A phenylalanine ringed by glutamates was the landmark of this binding site on L-threonylcarbamoyladenylate synthase from Bacteroidota, and the binder set against it was a helical miniprotein of 63 residues. Every structure and binding effect described here was predicted by computation, not measured.

Target sequence: MNNFSAFDDDLEQALATLIDGGIILYPTDTIWGLGCDATNDQAVKRIFDIKKRPSHNPFIILVHSEAMLLKYVEEVPEIAFELIENAKQPLTLIFPKAKKISPLVCGQDNSIAIRVVNEPFCKALISTLKKPIVSTSANISGEPNPAIFSEIHQTIKQSVDYIVKYRQQDTTCHQPSSIIKILSNNKIEKIR

Starting binder: MTERARRLLREIIEFLGLDESDPVDAIEERLRERGFSKSNQRYVARALQELAERGEDPYDIVR

In silico complex, binder last:
């Protein structure tokens, strides 16, 4: 069946924006996010500026699959397989050794927060871009996180290069992901 | 779990450039040749083990 998806035009525009090093405002499997190519230092710096965020406060990056996850982390322990299997809500895992990514998205200890995103637009966009995408809340640092598109302040909407149209009318209130840190001794720490 | 294992292996097999004419143990050998860490190799091996426990051939999932 040759049906176009509800977001084909958005996909084309968001992809072009990301390739050019631009910033998008887009829906995820959690809340709406500000995003850029996570391997592009200048784009990452721009998101820090937009959010007025301290420069060493790391971002979550989105990948479309576990196979993609393996490209950006030196060591993905088997416990991650079980954590992903048992997750009942969107899950972000913090791994201790990032690779092939902008250091600006990482913790000072070279840790990296990654979510395998389960949302059709995000999966299509990331698989076509072939790069991970930054995901951070669409607000100035320290202000409340918008739960739906209409709560996103106009200043934020005006600061990005492309605003995805898909799901702007969705009034379902989503929650941020759970976050679990994987420690070097095979132990875990629930962050949120 | 089985569907996640299939999805992971489909992408890994495609990335490695393997197909049904290759032996199954070529997957682990090619991962090593491509410089995957031992931890990442074991992660993929966990998915292979899942399929083997169910009697599934990893190459059937790429068709």
């Amino acid at each position: 069946m040759n049906n176009f998806s509800a977001f084909d035009d958005d996909l084309e525009q968001a992809l072009a924006t990301l390739i050019d090093g631009g910033i998008i405002l887009y829906p995820t499997d959690t809340i709406w996010g500000l995003g850029c190519d996570a391997t592009n230092d200048q784009a990452v710096k721009r998101i820090f500026d937009i959010k007025k965020r301290p420069s060493h406060n790391p971002f979550i990056i989105l990948v479309h699959s576990e196979a993609m996850l393996l490209k950006y982390v030196e060591e993905v322990p088997e416990i991650a397989f079980e954590l992903i299997e048992n997750a009942k809500q969107p899950l972000t895992l913090i791994f201790p050794k990032a690779k092939k990514i902008s250091p600006l998205v990482c913790g000072q200890d070279n840790s990296i927060a990654i979510r395998v995103v389960n949302e059709p637009f995000c999966k299509a966009l990331i698989s076509t871009l072939k790069k991970p995408i930054v995901s951070t809340s669409a607000n100035i640092s320290g202000e409340p996180n918008p739960a739906i598109f209409s709560e996103i302040h106009q200043t934020i909407k005006q600061s990005v290069d492309y605003i995805v149209k898909y799901r702007q009318q969705d009034t379902t209130c989503h929650q941020p992901s759970s976050i679990i840190k994987i420690l070097s001794n095979n132990k875990i720490e629930k962050i949120r | 779990m089985t569907e996640r294992a299939r999805r992971l292996l489909r992408e890994i097999i495609e990335f490695l450039g393997l197909d049904e004419s290759d032996p199954v143990d070529a997957i682990e050998e090619r991962l090593r040749e491509r410089g995957f860490s031992k931890s990442n190799q074991r992660y993929v091996a966990r998915a292979l083990q899942e399929l083997a426990e169910r009697g599934e051939d990893p190459y059937d999932i790429v068709r």

The phenylalanine, F81, shared a target helix with E78, E82 and E85. A neighboring helix carried E66, A67, L70 and K71, and led into a loop running from V73 to V76. The binder met this surface with its first helix, its third helix and the loop just before the third. Each candidate was made from the running best, at first the starting design, and compared with it. Edits are always to the binder.

The first candidate was I12→W + R42→Y. In the binder's first helix, I12 rested against the target's A67, while R42 in the third helix lay against the target's E78. The pair underperformed badly in silico, and the model could no longer place the binder with confidence. Tryptophan may have been too bulky for the space beside A67, but tyrosine also removed a positive charge near an acidic residue, and the two effects could not be separated.

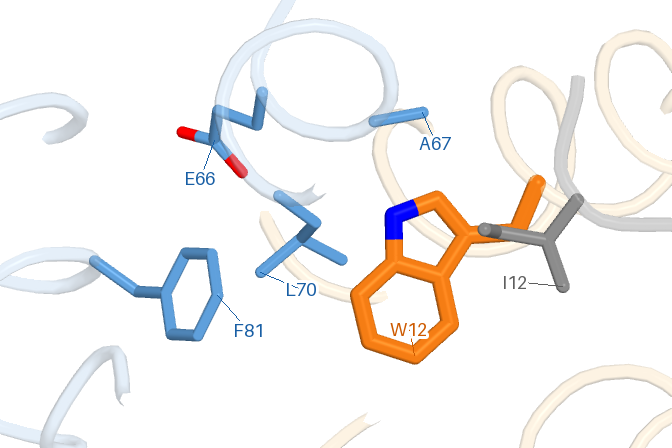
I12→W near target E66, A67, L70 and F81, with the old side chain in gray, the new one in orange and target residues in blue. Throughout, dashed lines are the polar contacts of just the one model drawn; the text counts only contacts that most of the models share.

Next came E11→I + R42→V. The binder's E11 had hydrogen-bonded to the target's S65 and touched A67, and R42 again started beside E78. Predicted affinity stayed about level, and the edits were not kept. The binder adopted a different pose, with I11 against the target's E66 and F81 and V42 making no lasting contact. New nonpolar contact may have offset what was lost, although a changed pose makes individual side chains hard to judge.

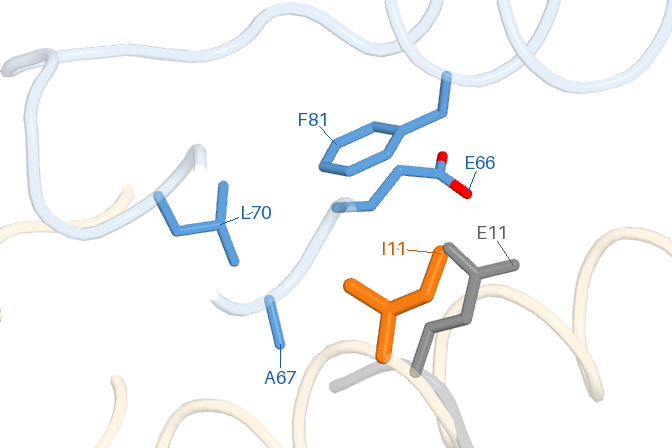
E11→I with target E66, A67, L70 and F81, the old binder overlaid on the new pose.

R34→E + E50→M altered positions in the binder's second and third helices, neither of which had a consistent contact with the target. This candidate came out far ahead in the prediction and became the running best. E34 formed a salt bridge with the target's K71, while M50 stayed off the interface. Elsewhere, the binder's R4 gained a salt bridge to E78, its R7 settled against E85, and its L8 reached L70. Replacing a positive charge near a lysine with a negative one is a plausible source of the gain, though the edits were made together and neither could claim it alone.

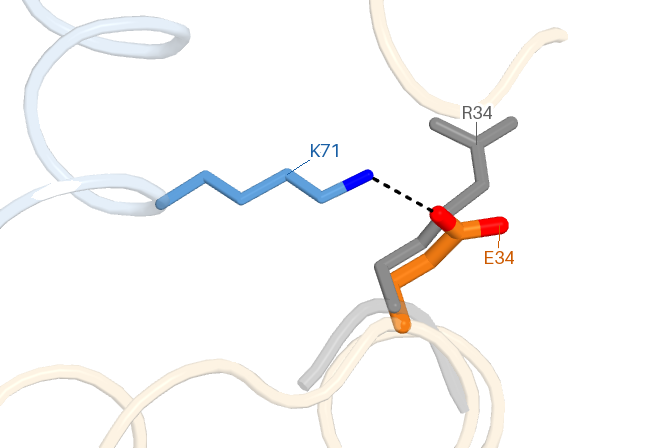
R34→E with target K71, the old binder overlaid on the new pose.

R4→M took an arginine from the first helix that now formed salt bridges with the target's E78 and E85 and lay against F81. By the model, the result was less likely to bind, and it was dropped. Methionine still touched F81 and also met E82, but the salt bridges were gone. Arginine offers both a long stem to cover an aromatic ring and a charged tip to pair with glutamates, and the nonpolar part alone was apparently not enough.

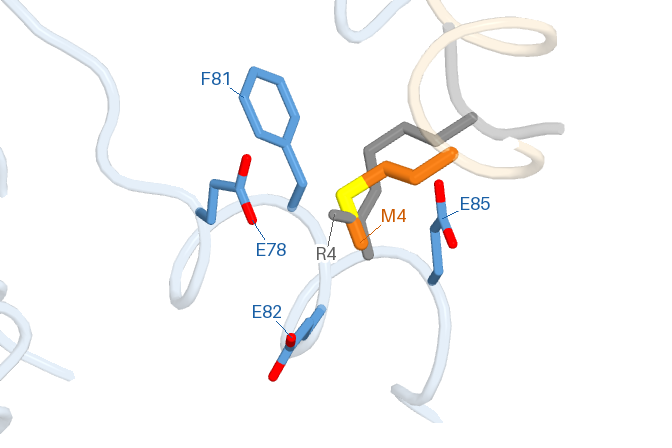
R4→M among target E78, F81, E82 and E85.

E34→D shortened the binder side chain that paired with the target's K71. The prediction hardly moved, so glutamate stayed. Aspartate only grazed K71 and K100, which suggested that a close salt bridge was dispensable here. A negative charge in the neighborhood of these lysines may have been sufficient.

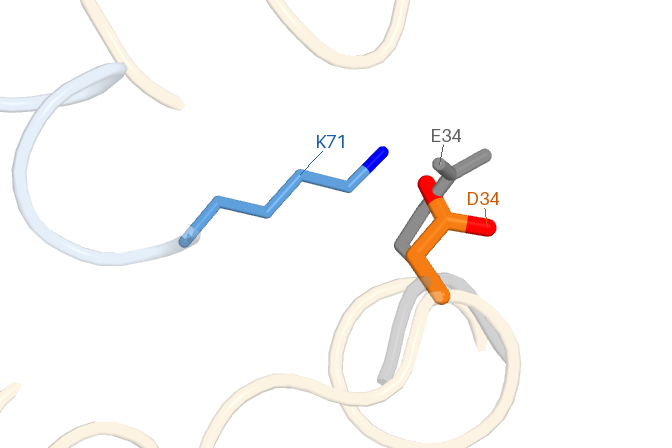
E34→D beside target K71.

N40→Q lengthened a residue in the binder's third helix that hydrogen-bonded to the backbone of the target's L70 and V73 and nestled against L70. Predicted affinity fell sharply, and no reliable pose emerged. Glutamine carries the same amide as asparagine, just one carbon farther out. Backbone partners have little freedom to move, so the likely lesson was that this site required an exact reach as well as the right polar group.

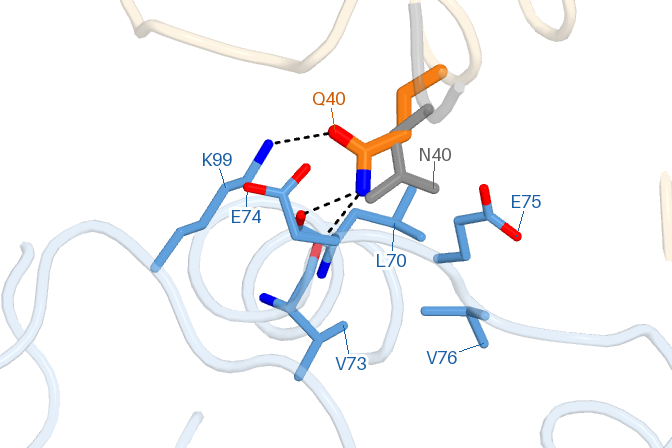
N40→Q near target L70, V73, E74, E75, V76 and K99.

M50→E + D57→H restored the original glutamate at position 50 and changed a loop residue farther along the binder. Neither old side chain engaged the target. The candidate roughly tied with the running best in silico and was set aside. The new residues also stayed clear of the target, though the binder's L8 lost its contact with L70. Giving up methionine at no evident cost hinted that position 34 had driven the earlier gain, with the caveat that H57 could have masked a loss.

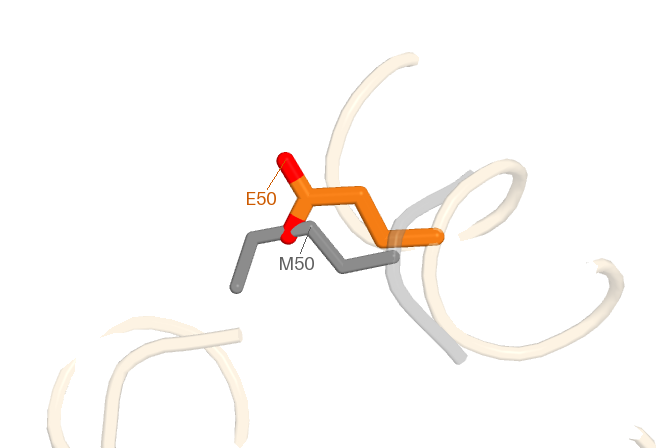
M50→E, with no target residue close enough to be drawn.

E11→R reversed the charge of a binder residue that hydrogen-bonded to the backbone of the target's A67 while sitting close to the like-charged E66. The edit was expected to reduce affinity and was not adopted. R11 did form a salt bridge with E66, but the backbone hydrogen bond disappeared and the binder's R7 no longer lay against E85. Since R7 already paired with E66, a second arginine may have competed with it. Removing an apparent charge clash can cost more than it returns when the neighbors are disturbed.

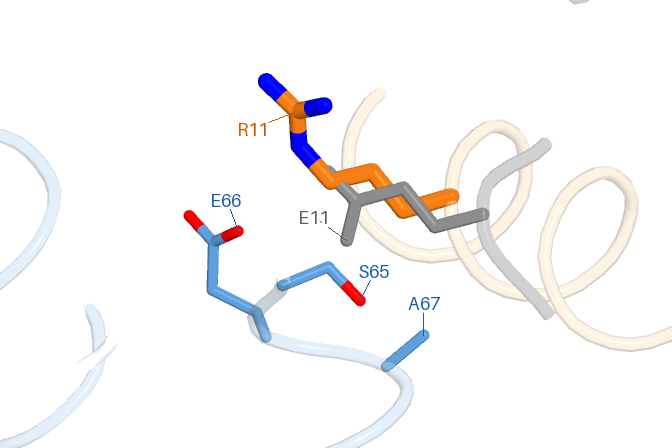
E11→R beside target S65, E66 and A67.

In M1→E + F36→H, the binder's first residue had no persistent contact in the running best, whereas F36, in the loop before the third helix, leaned on the target's L70 and K71. This candidate finished far behind in the prediction. The pose shifted, H36 fell away from the target, and E1 made a backbone hydrogen bond with E85. The binder's R4 traded its salt bridge to E78 for one to E66, and R7 let go of E85. Histidine is probably too polar to cover a leucine and the stem of a lysine well, but placing an acid near the target's glutamates could also have hurt.

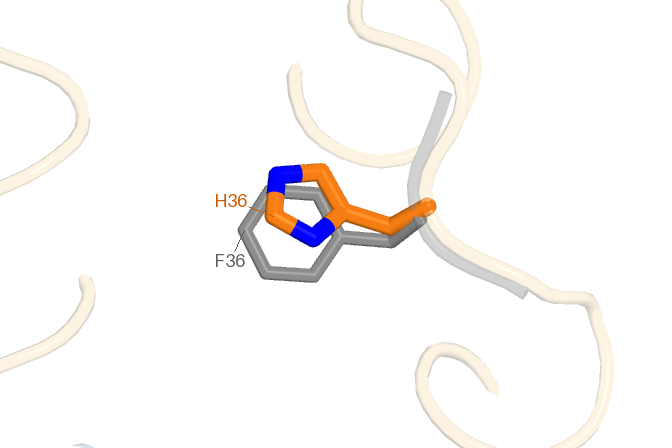
F36→H with the old binder overlaid on the new pose and no target residue close enough to be drawn.

R7→K + G35→I edited a binder arginine that formed salt bridges with the target's E66 and E85, along with a loop glycine that only brushed K99 and K100. The model rated binding far less likely and found no dependable pose. Lysine keeps the charge but lacks the broad guanidinium group that lets arginine span separate acids. Glycine, for its part, permits backbone turns that branched isoleucine resists. Either change could have been responsible.

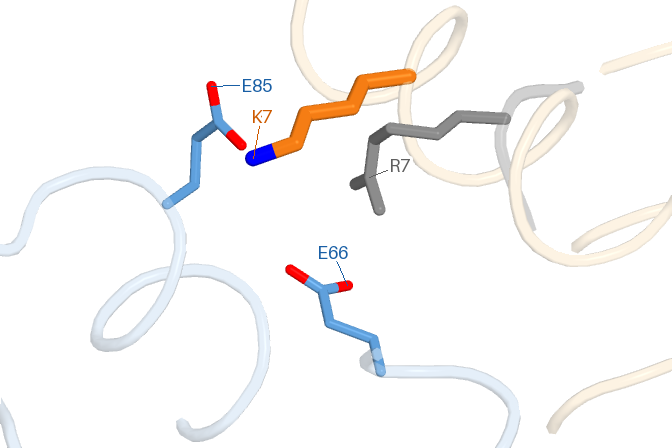
R7→K with target E66 and E85.

F36→Y + N40→K changed both the binder's ring over the target's L70 and K71 and its amide bonded to the backbone of L70 and V73. Predicted affinity dropped steeply, leaving no trustworthy bound structure. Because even glutamine had been costly at position 40, the longer, charged lysine was the natural suspect. The candidate therefore said little about tyrosine at position 36.

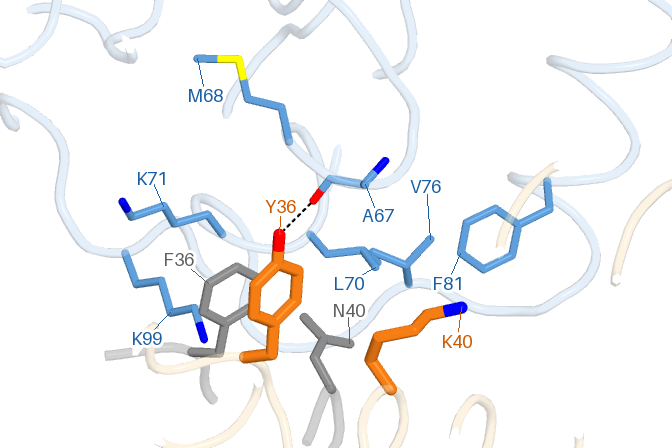
N40→K + F36→Y near target A67, M68, L70, K71, V76, F81 and K99.

E11→Q + F36→L neutralized the binder's glutamate near the target's E66 and A67, and removed the aromatic ring from L70 and K71. It performed about as well in silico as the running best, which stayed in place. Q11 hydrogen-bonded to the backbone of E66 and A67 and to the side chain of E66, and L36 kept both of phenylalanine's partners. The binder's R4 picked up E82 and its N40 bonded to the backbone of V76, while L8 lost L70. These looked like workable substitutes that preserved each position's role, although a gain from one could have hidden a loss from the other.

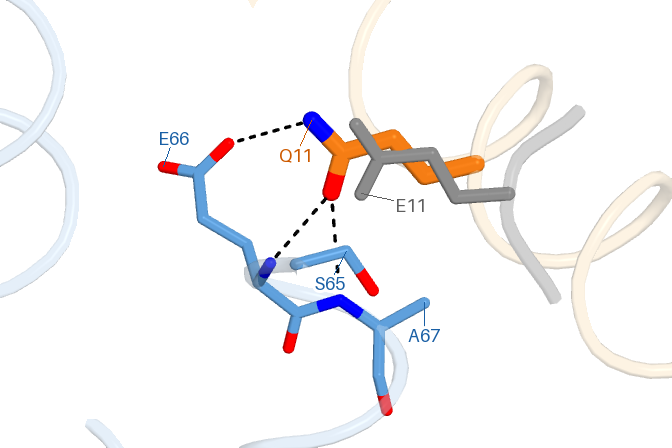
E11→Q beside target S65, E66 and A67.

I61→L was a conservative swap in the binder's fourth helix, at a position with no regular target contact. It outperformed the running best in silico and took its place. Leucine did not contact the target either, so the interface offered no explanation. Leucine generally suits helices better than isoleucine and may have steadied the binder's own fold.

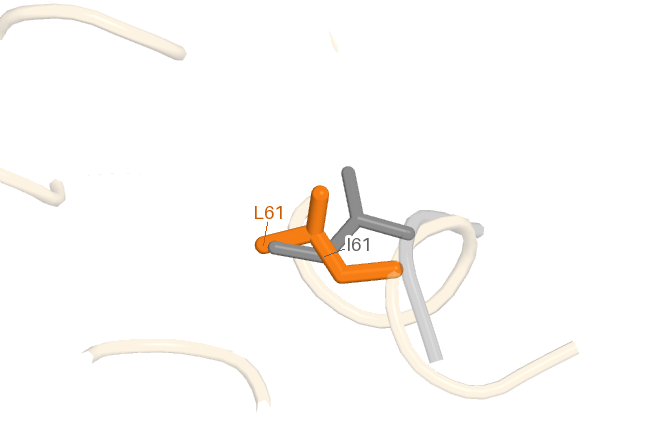
I61→L, with no target residue close enough to be drawn.

E34→R + Y43→E replaced the binder's partner for the target's K71 and a third-helix tyrosine that rested on F81. The pair was expected to reduce affinity greatly, and the model could not settle on a pose. Each edit put a charge near its own kind: arginine by K71, and glutamate by the acidic rim of F81. The starting design had docked with R34, so that reversal alone seemed unlikely to account for the entire loss.

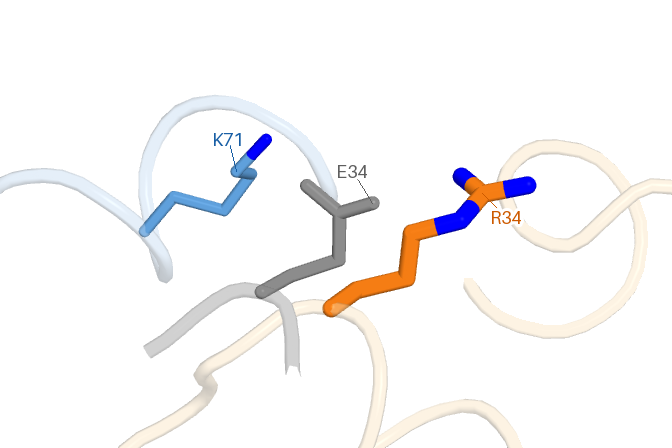
E34→R beside target K71.

R4→K + E34→Q made gentler changes to the binder's arginine at the target's E78, F81 and E85 and to its glutamate at K71. The candidate underperformed in silico and was discarded. K4 held on to E85 but lost E78 and F81, and Q34 made only glancing contact with K71 and K100. The binder's R7 also lost its salt bridge to E66 and its close fit against E85, while F15 gained H64. Charge alone did not seem to reproduce arginine's role, though neutralizing position 34 may have contributed.

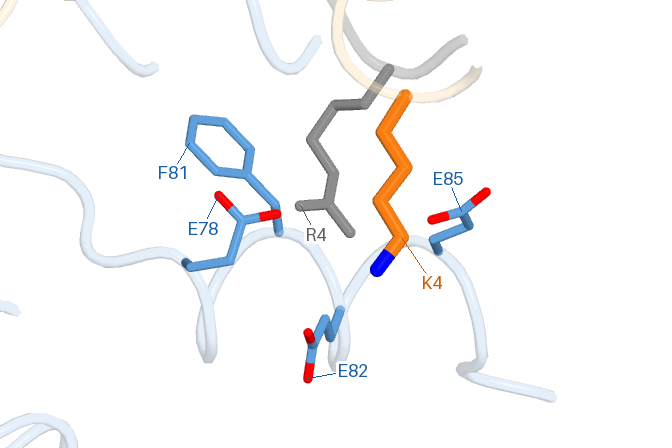
R4→K among target E78, F81, E82 and E85.

E34→Q + F36→W changed two binder residues that met the target's K71, one through a salt bridge and the other through a ring that also covered L70. Predicted affinity decreased, and neither edit was carried forward. W36 kept both partners, while Q34 again only skimmed the lysines. The binder's I12 reached L70, but R7 eased off E85, E11 lost its bond to the A67 backbone, and Y43 left F81. The larger ring may have nudged the interface out of register, or the missing negative charge may have been the main cost.

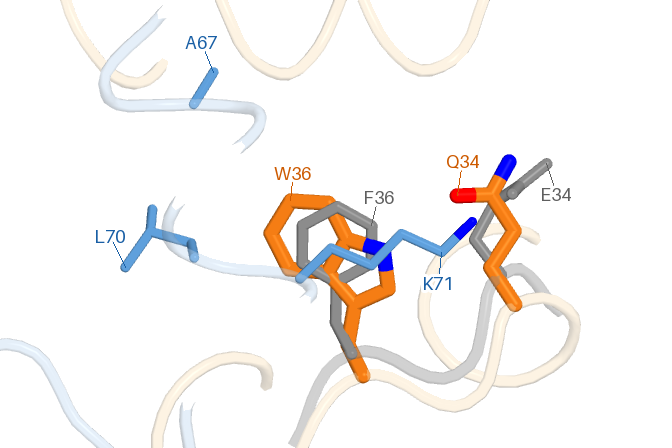
F36→W + E34→Q near target A67, L70 and K71.

I12→A + Y43→V shrank two binder side chains, which lay against the target's A67 and F81 respectively. By the model, this candidate was more likely to bind, and it became the running best. The smaller residues made only faint contact with their former partners, but the binder's E11 now pressed against S65 and its F15 against H64. Removing bulk may have let the first helix seat more closely. That would fit the earlier result with tryptophan at position 12, although neither position was ever edited alone.

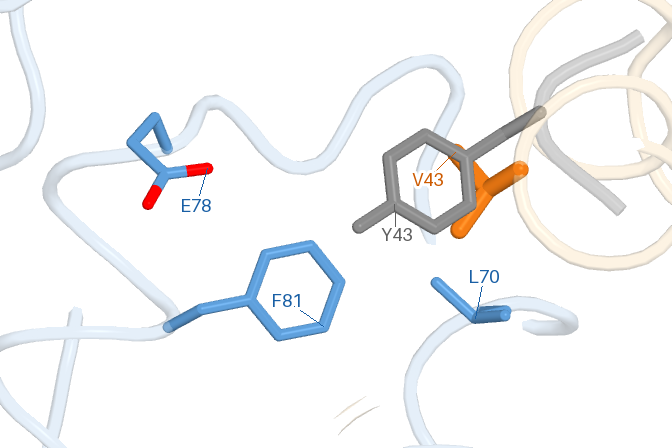
Y43→V near target L70, E78 and F81.

K38→E reversed a charge near the start of the binder's third helix, where lysine had no stable target contact. Predicted affinity was essentially unchanged, and lysine was retained. Glutamate found no partner either, as would be expected of a position facing mostly solvent.

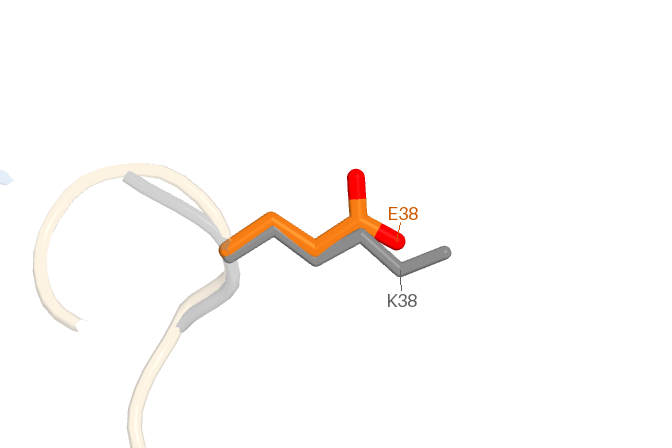
K38→E, with no target residue close enough to be drawn.

The best design overall carried I12→A + R34→E + Y43→V + E50→M + I61→L. It came out far ahead of the start in the prediction, with a confidently modelled interface.

Final binder: MTERARRLLREAIEFLGLDESDPVDAIEERLREEGFSKSNQRVVARALQMLAERGEDPYDLVR

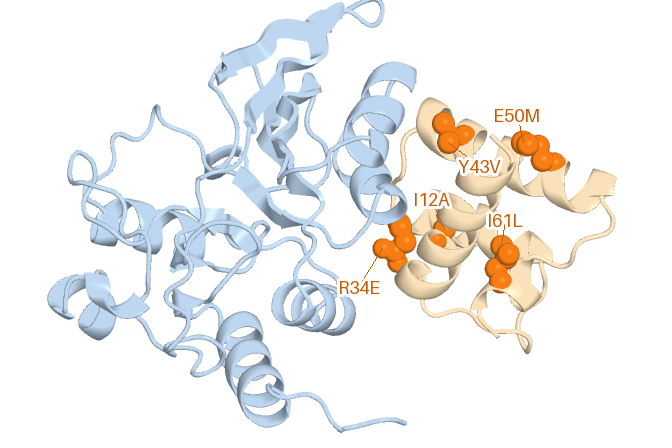
The whole final complex, with the target in pale blue, the binder in pale orange and the side chains that differ from the start as orange spheres.

Against this target, the predictions favored arginines at binder positions 4 and 7, the first covering F81 and pairing with E78 and E85, the second linking E66 and E85. They favored asparagine at 40 for the backbone of L70 and V73, an acidic residue at 34 near K71, and phenylalanine or perhaps leucine at 36 over L70 and K71. Around these anchors, the binder's L8 lay against E66 and F81, F15 covered H64, M68 and K71, and S37 bonded to the backbone of E74. Position 11 appeared to accept glutamate, glutamine or isoleucine. Small residues at 12 and 43 were favored as a pair, as was leucine at 61, away from the interface.

The predictions argued against lengthening residue 40, giving up the arginine at 4 or adding one at 11. On the weaker evidence of paired edits, they also discouraged lysine at 7, isoleucine at 35, tryptophan at 12, histidine or tryptophan at 36, and like charges facing K71 or the glutamates around F81.